User: The target is a bacterial VRR-NUC domain-containing protein. Its site sets exposed hydrophobic side chains among charged and hydroxyl-bearing ones, so how does a binder cover the greasy parts without stranding polar groups? The starting point is a 90-residue minibinder.

Target: MKSKKVPEKDITRSIRAYLTLRKVFHWKVFQTLGSTPGISDILGILPCRCECGRRYGRMLAIEVKTARGRLSEAQENFLRNAEEAGAVAVVARGVTDLIERGI

Starting binder: LSLEEFKEIMDFLFSKLKKSKDPSEDLRLVIFDILSDFSKKIKKKDKSLYKEFRKKMSEFSKLSAKDFKKNVKDIKNFFQEYLKRVKELE

Reply: All structures and outcomes here are computed predictions, not measurements. The binder's second helix does most of the covering: V30 lies against target S14, A17 and Y18, while D33 and D37 hydrogen-bond to the target's V95 backbone and T96, respectively. Each design is compared with its parent, the best so far.

User: Binder L13, in the first helix, grazes target L21; L27 and L29, in the second, rest on target L21 and R13. Does the L13V, L27E, L29K design hold on more tightly?

Reply: Seemingly not; its predicted grip loosens greatly. The binder sits differently, with V13 on target I99, E27 unengaged and K29 near target R22. Lost hydrophobic cover and charge repulsion may both contribute.

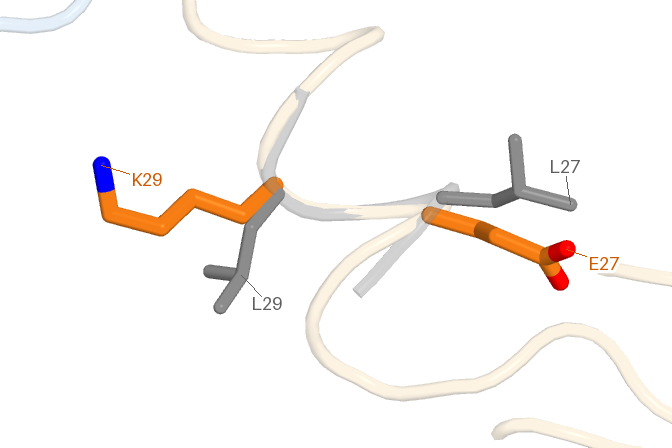
L29K and L27E, with the parent laid onto the new pose, old side chains gray, new ones orange, and no target residue (otherwise blue) near enough to draw. Throughout, dashed lines are the polar contacts of just the one model drawn; some don't hold up in repeat predictions, and the text doesn't count them.

User: In the first helix, F12 meets target R22. Is F12R with L13I and L29I favourable for binding?

Reply: No, it is predicted to be strongly unfavourable. I29 touches target R13 and S14, but R12 and I13 find no lasting partner, perhaps loosening the first helix's hold.

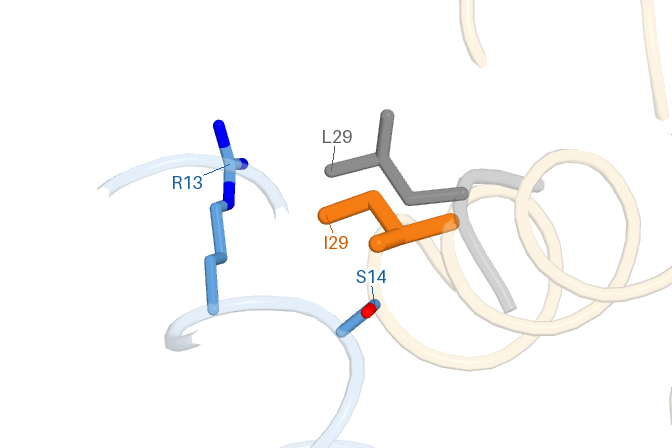
L29I beside target R13 and S14.

User: Binder I9 touches target I99, and I34 covers target V95 and T96. Predict the effect of I9L, L13N and I34F on complex formation.

Reply: It is predicted to be heavily disfavoured, with no reliable placement of the binder. A ring may crowd position 34, but there are no contacts to confirm that.

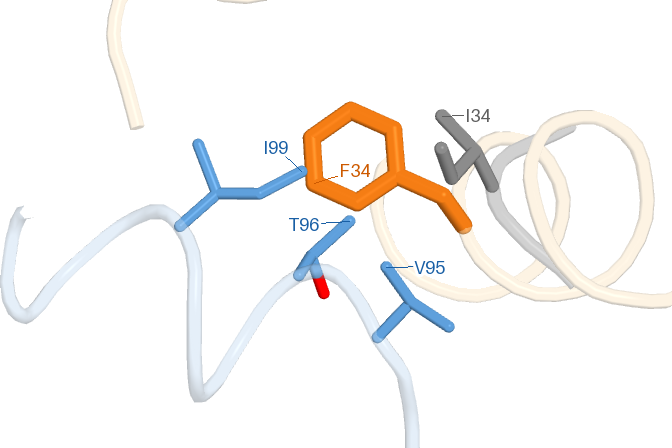
I34F laid onto the parent's pose, with target V95, T96 and I99.

User: The binder's terminal L1 lies on target T96, I99 and E100; Y82, in the fourth helix, has no steady contact. Evaluate L1M, L29A and Y82F: better, worse or equivalent?

Reply: A much worse binder, as modelled. M1 keeps the backbone hydrogen bond to target E100 but loses packing there, A29 only brushes target S14, and I34 trades target T96 for I99. Alanine may be too small to cover target R13.

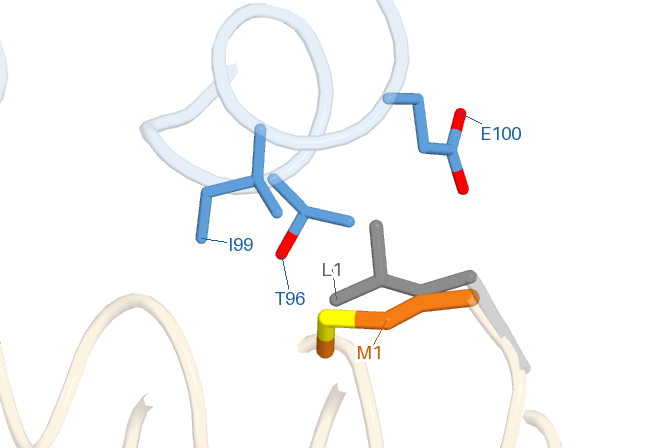
L1M beside target T96, I99 and E100.

User: Binder D26 forms a salt bridge with target R13, and D37 bonds to target T96. Do L1E, D26E and D37L reduce binding?

Reply: Yes, predicted binding falls sharply, and no clear pose emerges. Leucine cannot make D37's hydrogen bond, and E1 could repel target E100, though neither effect is isolated.

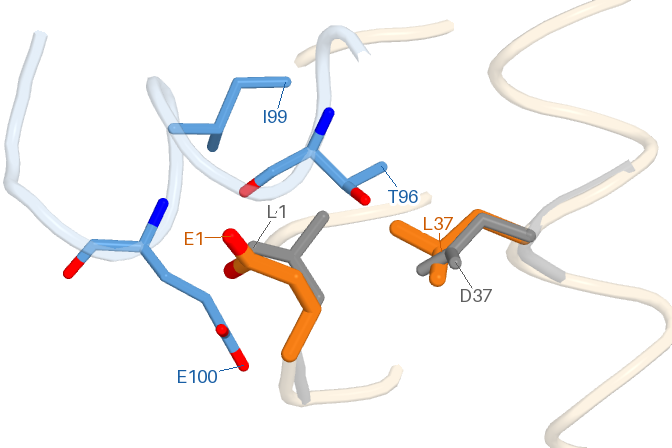
L1E and D37L laid onto the parent's pose, with target T96, I99 and E100.

User: R54, in the binder's third helix, skims target S3. Do L1R, I34A and R54F tighten the grip?

Reply: Seemingly not; the modelled grip is far looser and the placement uncertain. Alanine at 34 plausibly leaves target V95 underpacked.

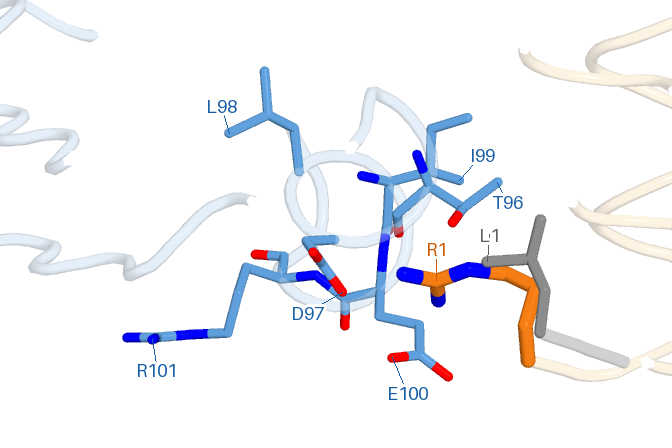
L1R laid onto the parent's pose, with target T96 through R101.

User: Back to the leucines near target E100, L21 and R13: is L1M with L13K and L29I favourable?

Reply: Neutral in the prediction, so the parent stays. In a different pose, M1 disengages, K13 grazes target L21, and I29 covers target S14, A17 and Y18. The new packing may offset the lost terminal contacts.

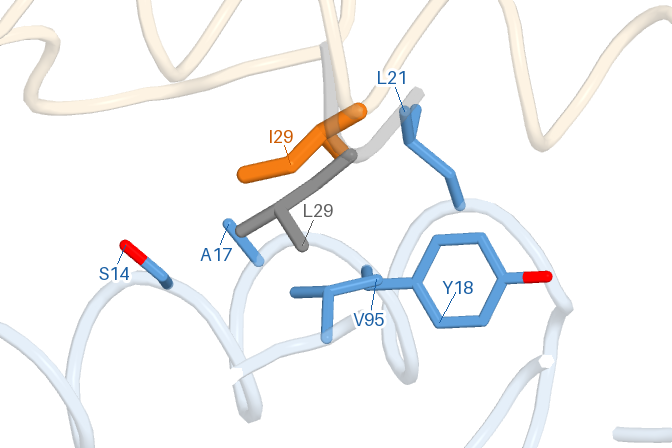
L29I with target S14, A17, Y18, L21 and V95, the parent laid onto the new pose.

User: Binder V30 sits centrally, on target S14, A17 and Y18. Predict complex formation with I9W, V30Y and R54N.

Reply: It is predicted to be strongly disfavoured, without a dependable pose. Large rings may not fit where the smaller branched side chains sit.

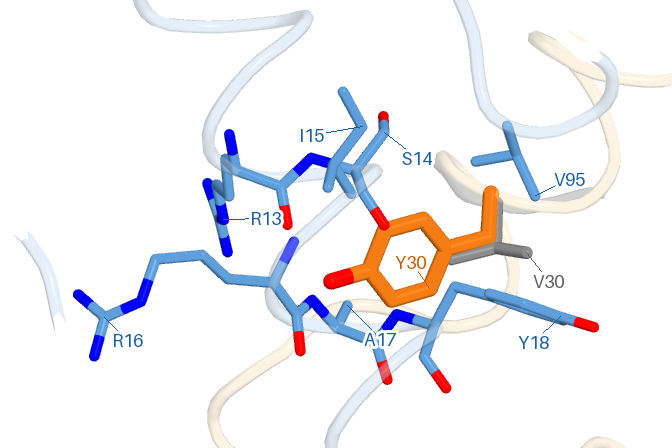
V30Y laid onto the parent's pose, with target R13 through Y18 and V95.

User: Binder F12 meets target R22, D26 pairs with target R13, and D33 bonds to target V95. Evaluate F12I, D26F and D33E.

Reply: An equivalent binder by prediction, and not carried forward. The interface rearranges: I12 meets target V95, F26 lies on target R22, I99, G102 and I103, and E33 pairs with target R22. These contacts apparently compensate for the old ones.

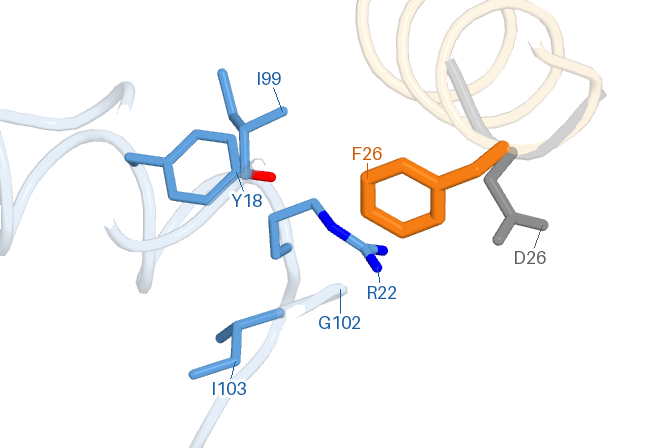
D26F with target Y18, R22, I99, G102 and I103, the parent laid onto the new pose.

User: E25, in the second helix, just reaches target R13. Do L1N, L13M and E25Q reduce binding?

Reply: Yes, expected binding drops steeply. No trustworthy pose explains why, although asparagine would offer target I99 less hydrophobic surface.

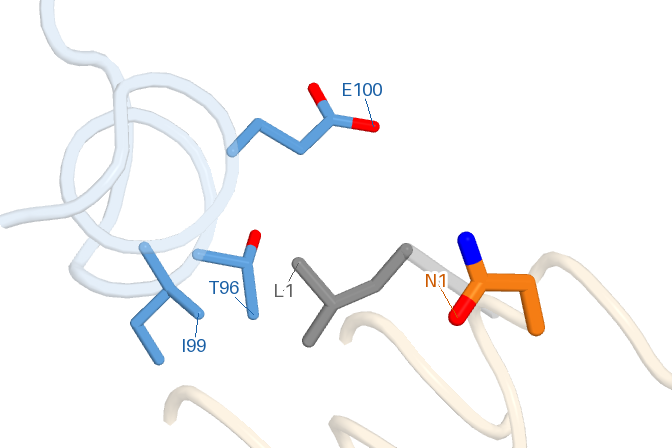
L1N laid onto the parent's pose, with target T96, I99 and E100.

User: Binder L1 and I9 share target I99. Does the L1V, I9V, E25M design hold more tightly?

Reply: Seemingly not; its computed hold is much weaker. The binder relocates, putting V1 on target T20 and L21 and V9 on target A17, Y18 and L21, with M25 free. Shorter side chains may anchor the original arrangement poorly.

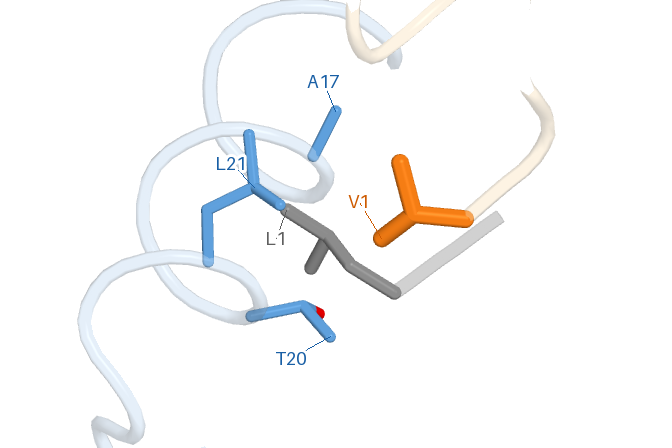
L1V with target A17, T20 and L21, the parent laid onto the new pose.

User: Binder I9, F12 and L29 touch target I99, R22 and R13, respectively. Are I9L, F12Y and L29F favourable together?

Reply: No, they are predicted to be unfavourable. L9 retains target I99, Y12 moves to target L21, and F29 spans target D10, R13 and S14. However, L1 loses packing on target E100 and I34 on target T96, suggesting that added bulk disturbs the other end.

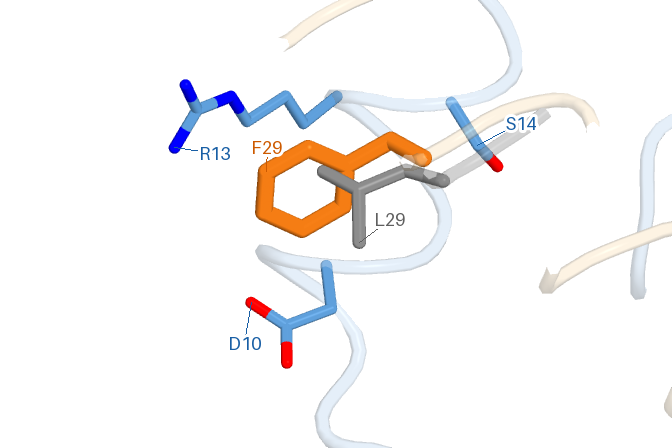
L29F beside target D10, R13 and S14.

User: Binder L1 and I34 both touch target T96. Predict complex formation with L1P, F12L and I34L.

Reply: It is predicted to be greatly disfavoured. P1 keeps its packing but loses the backbone bond to target E100, and L34 retains only target V95. Gains by L12, L13 and K16 on target L21, and E25 on target R13, apparently cannot compensate.

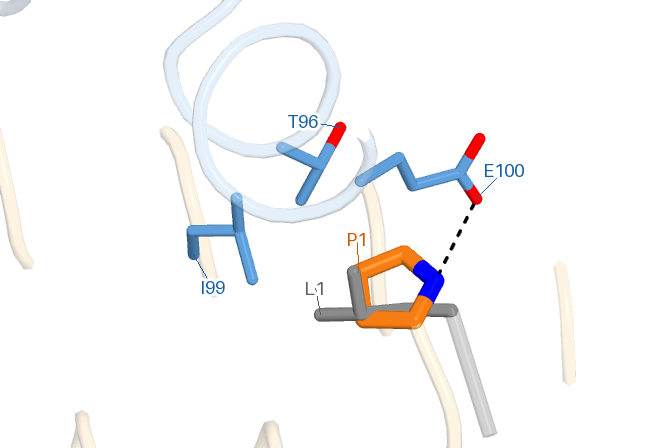
L1P beside target T96, I99 and E100.

User: Binder L27 rests on target L21; S15 and K40, in the first and second helices, lack steady contacts. Evaluate S15K, L27I and K40E.

Reply: A better binder by prediction, and the new parent. I27 stays on target L21, V30 adds target V95, and D33 gains a hydrogen bond to target S14. Isoleucine may seat the helix better, but the other changes could help indirectly.

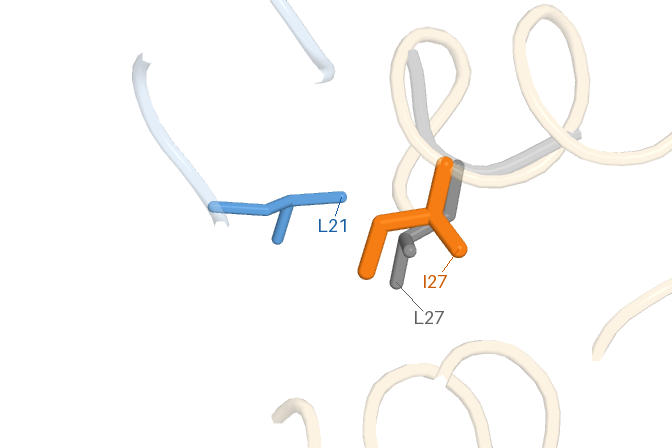
L27I beside target L21.

User: Now I9 touches target Y18 and I99, D26 pairs with target R13, and R54 is unengaged. Do I9F, D26Q and R54W reduce binding?

Reply: Yes, predicted binding is much reduced. F9 keeps only target I99, Q26 meets target A17 and T20, and W54 meets target S3. E25 takes over the salt bridge, and D33 loses its bond to target S14. These exchanges don't clearly explain so large a drop.

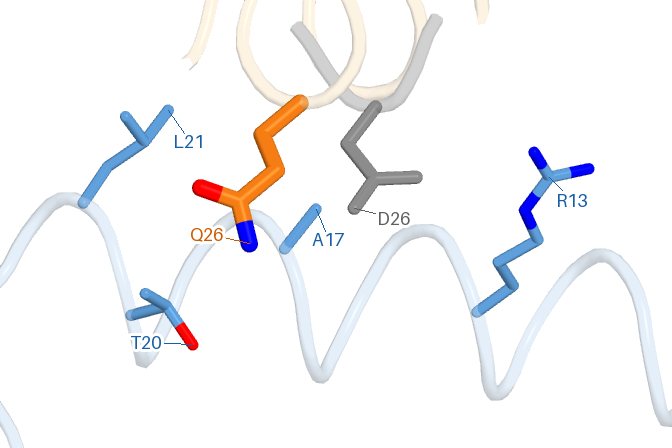
D26Q beside target R13, A17, T20 and L21.

User: Binder F12 still lies on target R22. Do I9T, F12R and R54D tighten the grip?

Reply: Seemingly yes; the predicted grip improves, and this becomes the parent. D54 forms a salt bridge with target K4, and E25 replaces D26 as target R13's partner. D26 adds target L21, and L29 target A17. T9 only grazes target I99, R12 is free, and the recent V30 and D33 gains disappear. Charge pairing may outweigh those losses, though no change is isolated.

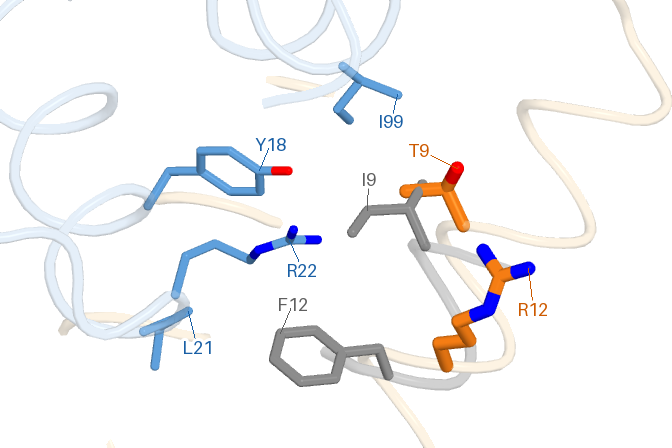
I9T and F12R with target Y18, L21, R22 and I99.

User: Binder E25 now pairs with target R13, L29 covers target R13 and A17, and K43, further along that helix, is free. Are E25K, L29K and K43Y favourable?

Reply: No, they are predicted to be highly unfavourable, with no settled pose. The new lysines probably repel target R13.

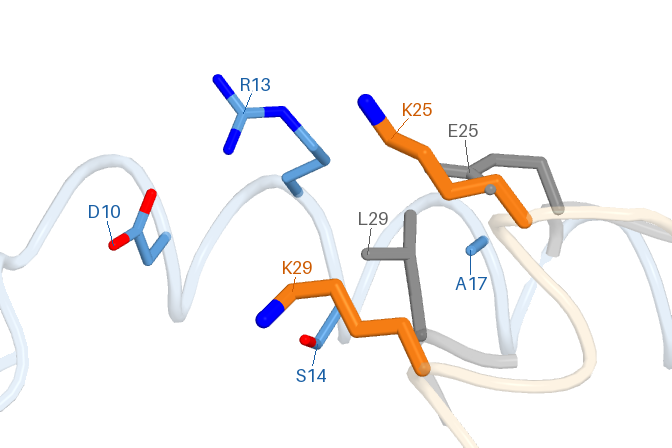
L29K and E25K laid onto the parent's pose, with target D10, R13, S14 and A17.

User: Binder L13 is now unengaged, and I27 touches target L21. Predict complex formation with L13A, E25A and I27T.

Reply: It is predicted to be severely disfavoured. The binder shifts: A13 reaches target L21, while A25 and T27 disengage. D26 regains target R13 but leaves target A17 and L21, and L29 also leaves A17. The replacement salt bridge seemingly cannot repay the lost packing.

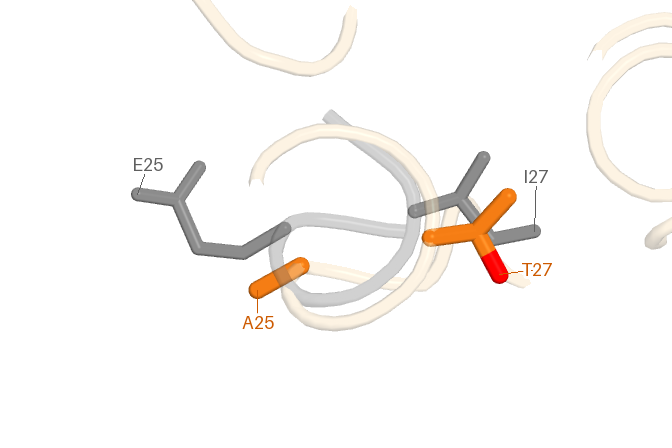
E25A and I27T, the parent laid onto the new pose, with no target residue near enough to draw.

User: Which design is best overall?

Reply: The one carrying S15K, L27I and K40E plus I9T, F12R and R54D. It is predicted to bind far better than the start, with a confidently modelled interface.

Final binder: LSLEEFKETMDRLFKKLKKSKDPSEDIRLVIFDILSDFSEKIKKKDKSLYKEFDKKMSEFSKLSAKDFKKNVKDIKNFFQEYLKRVKELE

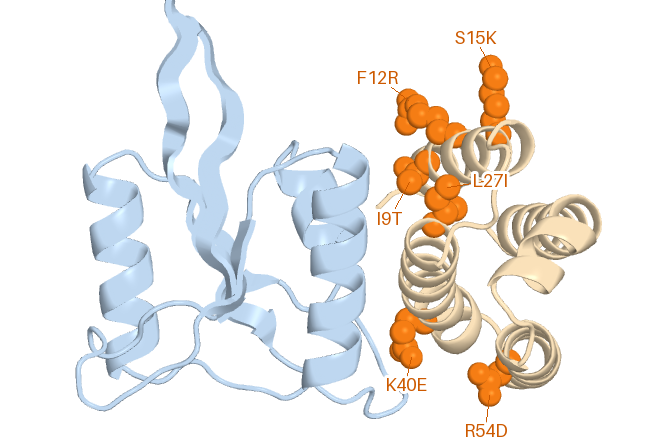
The whole final complex, target pale blue and binder pale orange, with side chains that differ from the start as orange spheres.

User: What does this target want from a binder?

Reply: The predictions favour a helix with medium-sized aliphatic side chains: I27 on target L21, L29 on target R13 and A17, V30 on target A17, Y18 and L21, and I34 on target V95 and T96. Binder L1 adds packing and a backbone bond at target E100.

Around that core they favour acidic residues: D33 and D37 to hydrogen-bond with the target's V95 backbone and T96, and E25 and D54 to pair with target R13 and K4. Hydrophobic side chains at binder positions 9 and 12 appear dispensable in that setting.

They argue against lysine at binder positions 25 and 29, polar residues at 27, rings at 30 or 34, and alanine at 29 or 34. Because the changes come in groups, each of these preferences remains an inference.